A helical minibinder against ribonuclease HII

A tyrosine on a helix of ribonuclease HII from Syntrophotalea carbinolica offered a binder both an aromatic ring and a hydroxyl group. From there the site ran across a strand and onto neighbouring helices and loops, mixing nonpolar side chains with arginines.

The target sequence was: MLELFPSEDVSPLYFEQRLSRQGYRRIAGIDEAGRGPLAGPVVAAAVVLPPVFDLPGLNDSKKISAKLREKLFPQIRRQALDYGIGLASAQEVDGLNVLQATLLAMRRALDRLAQPADYLLVDGITPVPLPLPQKTLKQGDSRSLSIAAASVLAKVVRDRLMTTYDARFPEYGFAGHKGYGSAAHRAAIARLGPCPLHRATFRGVREYL

The starting design, a minibinder of 69 residues, was: SKEEYLIAQIALDELDLIYSVVIEDVDDDELDPTETKEQKKLRRKIKKKQEPIFKKKRDKIIDFLEKNQ

The predicted pose of the binder on its target:
């Protein structure tokens, strides 16, 4: 049965607390941002939370506005026990595929933890290719607080990158659409051709190469 | 090539942003009154582990950019 963030009877740290009772000490929640866009990297984050952690607004991560994510971001960084950020470039997405690039970004995020995780809670259906105990959680950002925290970190970092890219390539509108295939983005690609941030193998981009 | 140069500039932007998120805030003199001793110790440990790795990667990209302007 799919357990979303709680009714009154279920802790938002249910998975983390259950694993802690089984003897795991550093449970990392993992999520990514940016699999679907036509441009930019995939960004992944790994977050280890303390046993008692409550941050208002975080347990609704799939409906969290960009403004609220920016507010939560520094709080997560300062209140987590550990966190790491990893990315896979548009070139790595093209060289691999988006699934393998996502898993690479996740491995990189885990490598940047100050201390290694001993259990992974991974958003989605695909485990990270590491010899660690792990559980994949469909809609994990709505079911695990550590995955929700990772989702916020990944989305904020990726959104900031796309804003930086808008300054470097102002003609495509990256600050607004974050690289997603909006009508305006597709029209800019048609008019100007792709730039080096574009995922050359993606439909909507490869036709112009 | 020109495309390789632009890709390297993009990689540098990416690295610098991650550095600012992971490393640079650890050196911030601004006090967080809710930060515990353990959280402060963790920030310092992250910096000690990660900063040489970021510097090495950054130096490689800068060297490439300087040689291929």
């Amino acid at each position: 049965m799919l357990e979303l963030f709680p009714s009154e009877d279920v802790s938002p740290l249910y998975f983390e607390q259950r694993l802690s009772r089984q003897g795991y000490r550093r449970i990392a929640g993992i999520d990514e941002a940016g699999r679907g866009p036509l441009a930019g990297p995939v960004v992944a984050a790994a977050v280890v939370l303390p046993p008692v952690f409550d941050l208002p607004g975080l347990n609704d991560s799939k409906k969290i506005s960009a403004k609220l994510r920016e507010k939560l971001f520094p709080q997560i960084r300062r209140q987590a026990l550990d966190y790491g950020i990893g990315l896979a470039s548009a070139q790595e997405v093209d060289g691999l595929n988006v699934l393998q690039a996502t898993l690479l970004a996740m491995r990189r995020a885990l490598d940047r933890l100050a201390q290694p995780a001993d259990y992974l809670l991974v958003d989605g259906i695909t485990p990270v290719p590491l010899p660690l105990p792990q559980k994949t959680l469909k809609q994990g950002d709505s079911r695990s607080l550590s995955i929700a925290a990772a989702s916020v970190l990944a989305k904020v970092v990726r959104d900031r990158l796309m804003t930086t890219y808008d300054a470097r390539f102002p003609e495509y509108g990256f600050a607004g659409h974050k690289g997603y295939g909006s009508a305006a983005h597709r029209a800019a690609i048609a008019r100007l051709g792709p730039c080096p941030l574009h995922r050359a193998t993606f439909r909507g981009v490869r036709e112009y190469l | 090539s020109k495309e390789e140069y632009l890709i390297a500039q993009i990689a540098l932007d990416e690295l610098d942003l991650i550095y600012s998120v992971v490393i640079e805030d650890v050196d911030d003199d601004e006090l967080d009154p809710t930060e515990t001793k353990e959280q402060k110790k963790l920030r310092r440990k992250i910096k000690k582990k990660q900063e040489p790795i970021f510097k090495k990667k950054r130096d490689k990209i800068i060297d490439f950019l300087e040689k291929n302007q």

The binder's first helix lay against that tyrosine, Y165, and extended to target R77, while its second helix passed target Q79, L81, R112 and A114. All structures were computed, and each effect on binding was likewise judged by calculation rather than measured. Every design was made from, and compared with, the best design so far, called the reference.

1. The substitution I10W replaced a binder isoleucine that nestled among target Y165, F169, P196 and L197. By prediction, it probably impaired binding severely. The model could no longer place the binder reliably, so no new contacts could be described. The indole was presumably too large for the space that isoleucine filled, and the starting design remained the reference.

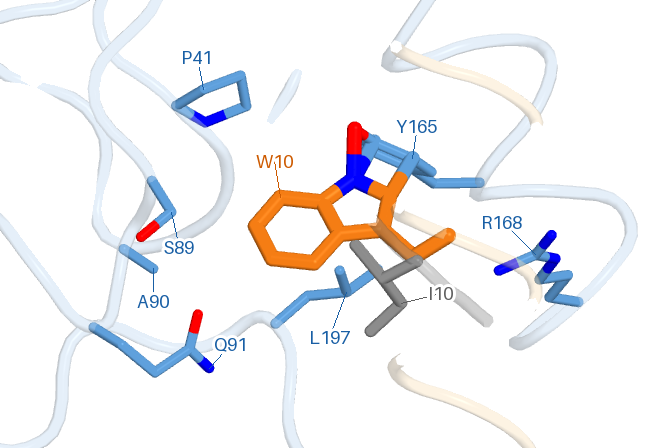
Binder I10W is shown near target Y165, R168 and L197, with the old side chain in gray, the new one in orange and target residues in blue. Here and below, any dashes link polar atoms that lie close in one sampled model; some don't hold up in repeat predictions, and the text doesn't count them.

2. D25N removed the charge from a first-helix aspartate that formed a salt bridge with target R77. It appeared beneficial to predicted binding. The asparagine found no lasting partner, but binder V22 gained packing and a backbone hydrogen bond with target Y83, and binder L6 reached target F169, while binder D13 and V21 gave up some contacts. These exchanges did not clearly explain the gain. D25N was carried forward into the reference.

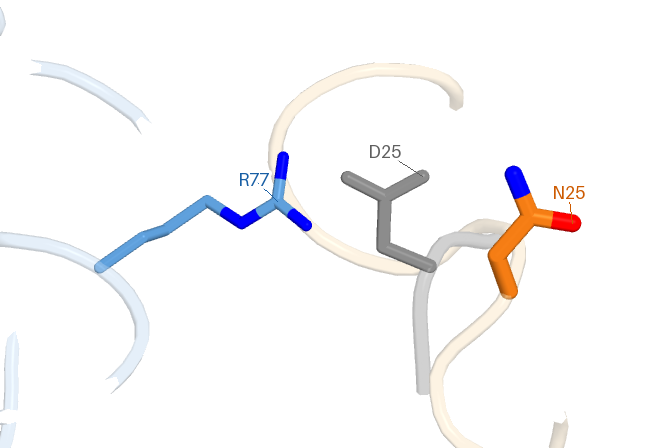
Binder D25N is shown with target R77.

3. D13N made the same exchange earlier in the first helix, where the aspartate was paired with target R168. Computed binding of the target deteriorated. The asparagine hydrogen-bonded to target T164 and touched Y165, but the salt bridge was gone. These neutral contacts apparently did not repay the loss of the charge pair, and D13 was kept.

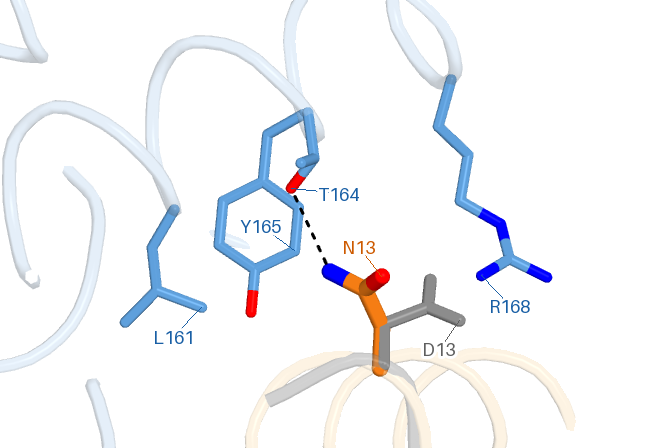
Binder D13N is shown with target T164, Y165 and R168.

4. L17E put a carboxylate in place of a first-helix leucine that rested against target R160 and L161. Following this substitution, the binder was predicted to bind far more weakly. No dependable arrangement of the complex emerged. A charged group is costly to withdraw from water, and this reference may have had too little hold elsewhere to bear that cost. The leucine stayed.

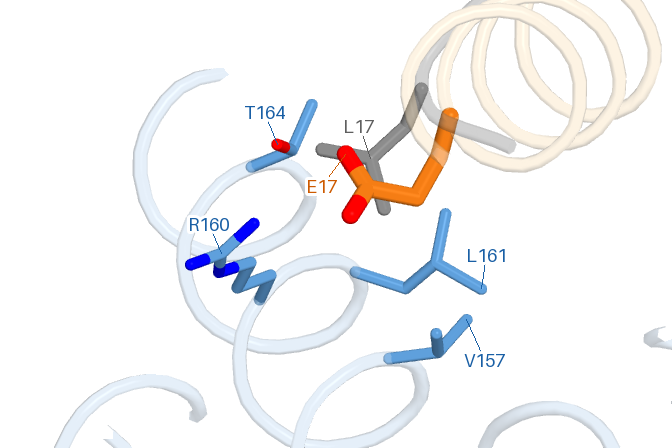
Binder L17E is shown among target V157, R160, L161 and T164.

5. Q50L altered a second-helix glutamine that lay against target R112 and hydrogen-bonded to the target backbone at Y83 and R112. In the calculation, it probably impaired binding greatly. Leucine still touched R112, but its side chain could form no hydrogen bonds, and binder V22 and I46 lost contact with target Y83. The amide had likely helped to position the binder along the strand, and it was retained.

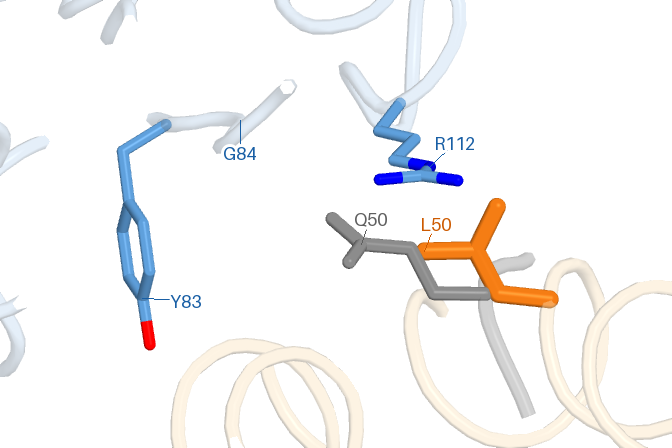
Binder Q50L is shown with target Y83, G84 and R112.

6. I46R changed a second-helix isoleucine that sat against target D82 and Y83. The substitution appeared beneficial to modelled binding. Arginine formed a salt bridge with D82, hydrogen-bonded to Y83, and lay along both Y83 and target A114. Its long stem plausibly preserved the packing while its charged tip gave the aspartate a partner. This design, carrying D25N and I46R, became the reference.

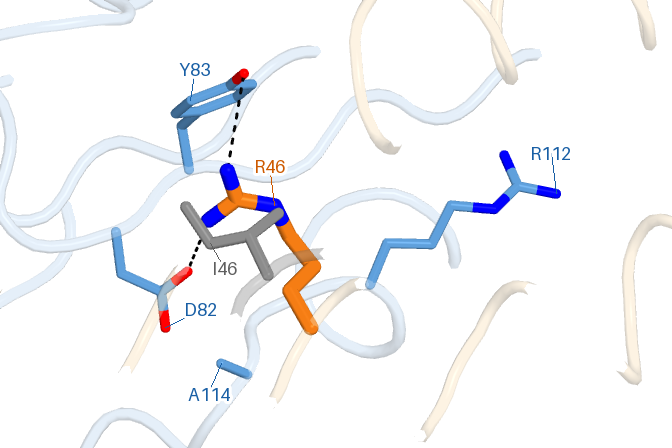
Binder I46R is shown with target D82, Y83 and A114.

7. R46V exchanged that arginine, with its links to target D82, Y83 and A114, for a short branched side chain. Predicted binding deteriorated sharply. Of those partners valine reached only A114. Together with the isoleucine result, this suggested that the position rewarded length and polar bonding more than hydrophobicity alone. R46 remained in the reference.

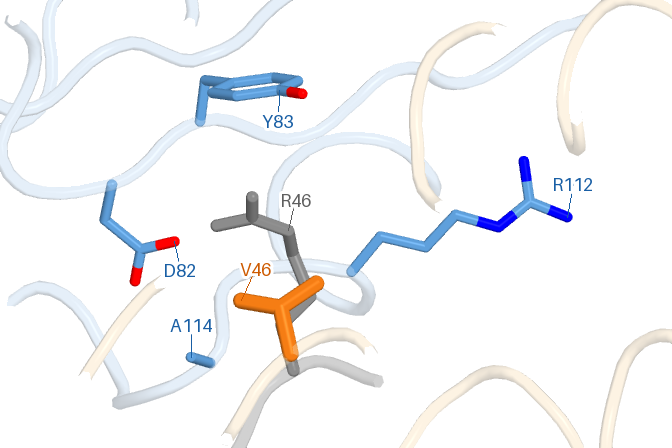
Binder R46V is shown beside target D82, Y83 and A114.

8. E14R reversed the charge of a first-helix glutamate that fitted against target L87, L161 and Y165 and hydrogen-bonded to the tyrosine. Following the reversal, the binder was expected to bind more weakly. Arginine kept the contacts with the leucines but lost those with Y165, although binder I10 and D13 made new ones there. A carboxylate readily accepts a hydrogen bond from a tyrosine hydroxyl, which arginine's side chain cannot do, and this may account for the decline. E14 was kept.

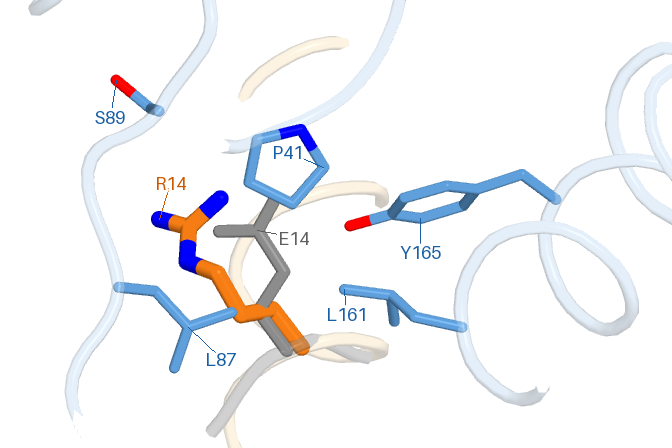
Binder E14R is shown with target L87, L161 and Y165.

9. Q39E placed a charge on a second-helix residue that hydrogen-bonded to the backbone of target Q79. According to the model, it probably impaired binding. The glutamate only grazed target R78 and Q79. Glutamine can donate a hydrogen bond to a backbone carbonyl, whereas the similarly shaped glutamate cannot, so loss of a donor was the likely cause. The reference was unchanged.

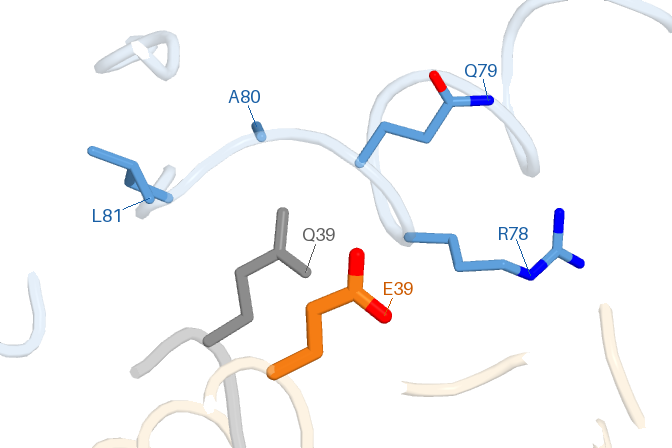
Binder Q39E is shown with target R78, Q79, A80 and L81.

10. E35L replaced a glutamate in the binder's connecting loop that had no persistent contact with the target. It appeared beneficial to computed binding. Leucine settled against target R78, and nearby binder D29, T34 and E38 engaged target R77, R78 and L81 respectively, while binder S20 and V21 let go of R77. A nonpolar side chain may have suited the hydrocarbon stem of R78 and drawn the loop inward. E35L joined D25N and I46R in the reference.

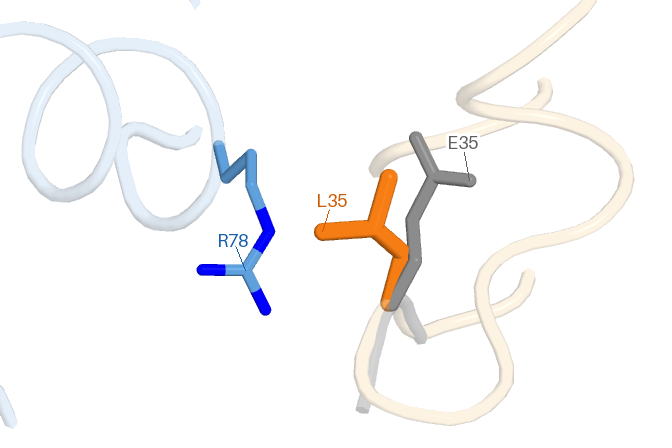
Binder E35L is shown with target R78.

11. L17E was made in this newer reference, where the leucine still leaned on target R160 and L161. Predicted binding remained comparable. The glutamate touched the same residues, presumably through its methylene groups. Only I46R and E35L distinguished this design from design 4, so the added hold of one or both may have made the charge tolerable. The substitution was not carried forward.

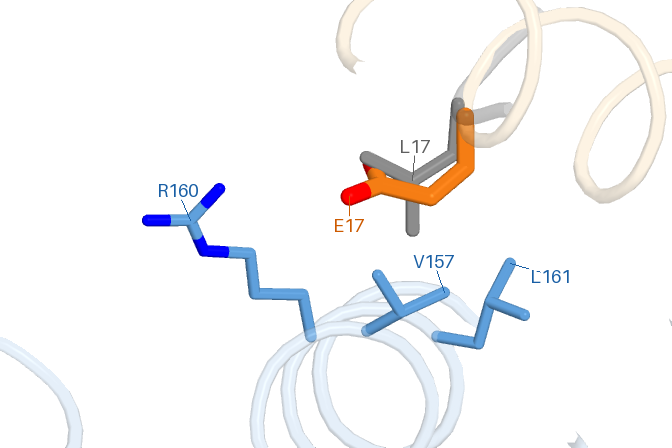
Binder L17E is shown with target V157, R160 and L161.

12. L42H introduced an imidazole where a second-helix leucine lay among target L81, A114 and Q115. Following this substitution, the modelled binder held the target more weakly. Histidine kept those neighbours, touched target D82, and hydrogen-bonded to target R26 and Q115. However, binder N25 and D29 lost target R77, and binder Q39 lost its bond to the backbone of target A80. The local gains seemingly came at a greater cost nearby, and L42 stayed.

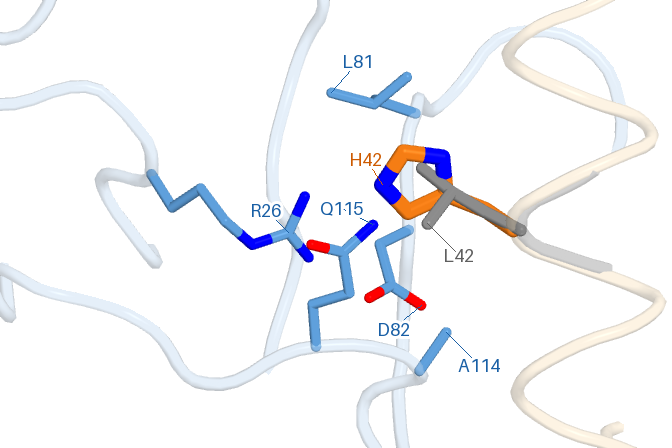
Binder L42H is shown among target R26, L81, D82, A114 and Q115.

13. Q39E was made in the current reference, whose glutamine hydrogen-bonded to the target backbone at Q79 and A80 and touched target L81. By prediction, it probably impaired binding severely. The glutamate merely brushed Q79, and binder E38 and R43 lost their contacts with L81. The penalty exceeded that in design 9, perhaps because more of the interface now depended on the amide. Q39 was retained.

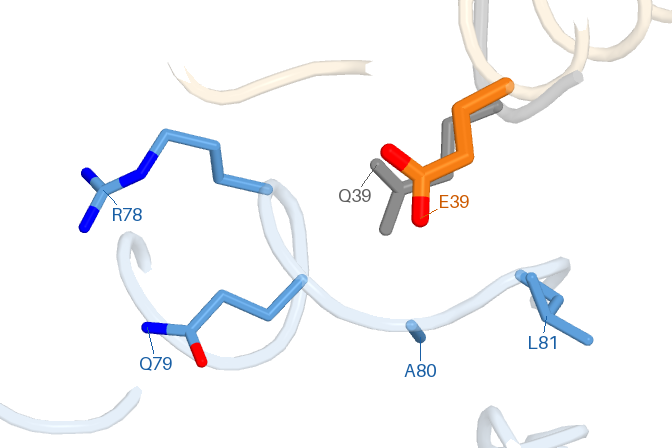
Binder Q39E is shown beside target R78, Q79, A80 and L81.

14. L6V shortened a leucine near the start of the first helix that touched target F169 and P196. It appeared inconsequential for predicted binding. Valine met the same residues and the other contacts were unchanged, suggesting that a smaller nonpolar group sufficed at this edge of the site. The reference kept L6.

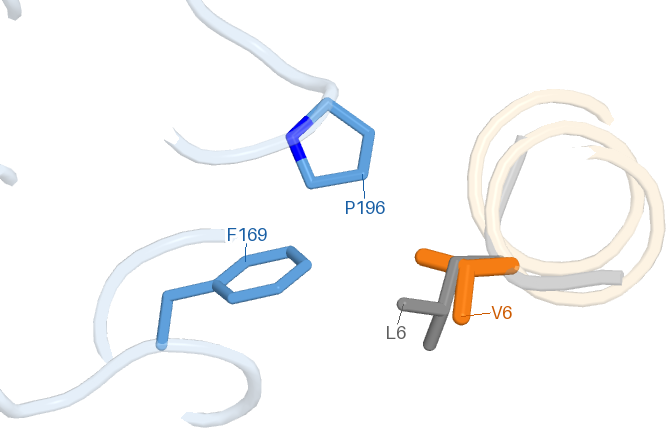
Binder L6V is shown with target F169 and P196.

15. V22L lengthened a first-helix valine that touched target I85. Computed binding of the target improved. Leucine kept I85 and extended to target Y83, G84 and R112. Binder R46 also gained a hydrogen bond to the backbone of Y83, while binder K49 lost its bond to the backbone of target L113. The longer side chain likely filled space over the strand that valine had left open. V22L entered the reference.

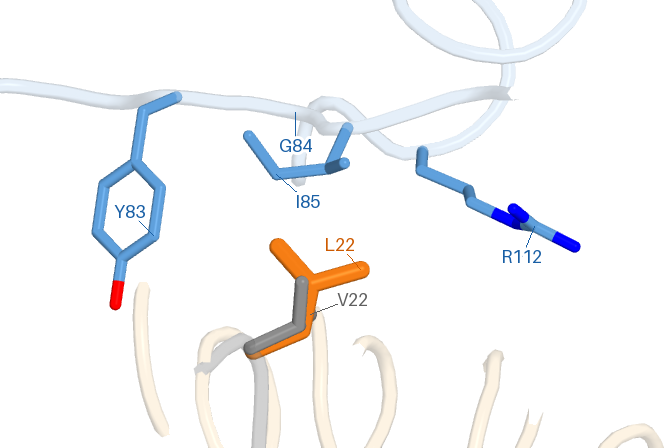
Binder V22L is shown with target Y83, G84, I85 and R112.

16. L6Y put an aromatic ring in place of the binder leucine lying against target F169 and P196. Following this substitution, the binder was predicted to bind about as strongly as before. Tyrosine had the same partners as leucine and valine, which implied room for side chains of quite different sizes. It was not adopted.

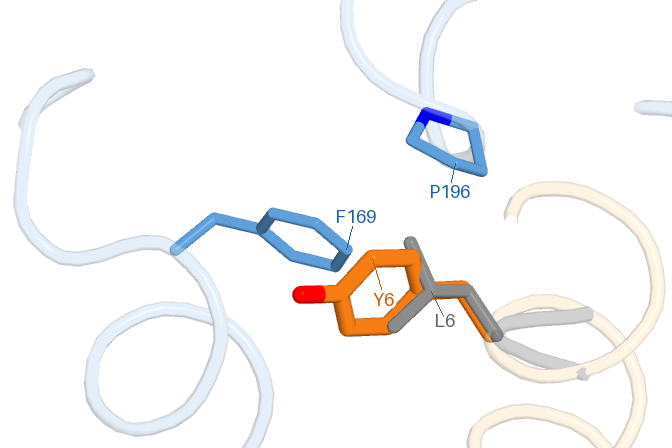
Binder L6Y is shown with target F169 and P196.

Design 15 was the best of the series. It combined D25N, I46R, E35L and V22L, and its predicted binding was far better than that of the starting design, with a confidently modelled interface.

Its sequence was: SKEEYLIAQIALDELDLIYSVLIENVDDDELDPTLTKEQKKLRRKRKKKQEPIFKKKRDKIIDFLEKNQ

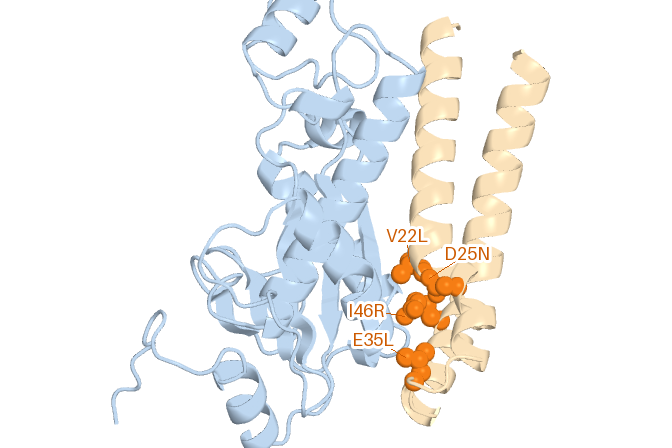
The whole final complex is shown with the target in pale blue, the binder in pale orange and the side chains that differ from the start as orange spheres.

On the binder's first helix, the predictions favored nonpolar side chains sized to their surroundings: isoleucine rather than tryptophan at position 10, beside target Y165, and leucine rather than valine at 22, over the target strand. They also favored acids at 13 and 14, facing target R168 and Y165, but neutral asparagine at 25. Binder position 6 accepted valine, leucine or tyrosine. Leucine was the safer choice at 17, since glutamate was tolerated in only one of two backgrounds.

In the binder's loop and second helix, the predictions favored leucine at 35 against target R78, leucine at 42 against target L81, and arginine at 46 to pair with target D82. Glutamines able to hydrogen-bond to the target backbone were preferred at 39 and 50. The choices to avoid there were an acid at 39, histidine at 42, a short nonpolar side chain at 46 and leucine at 50.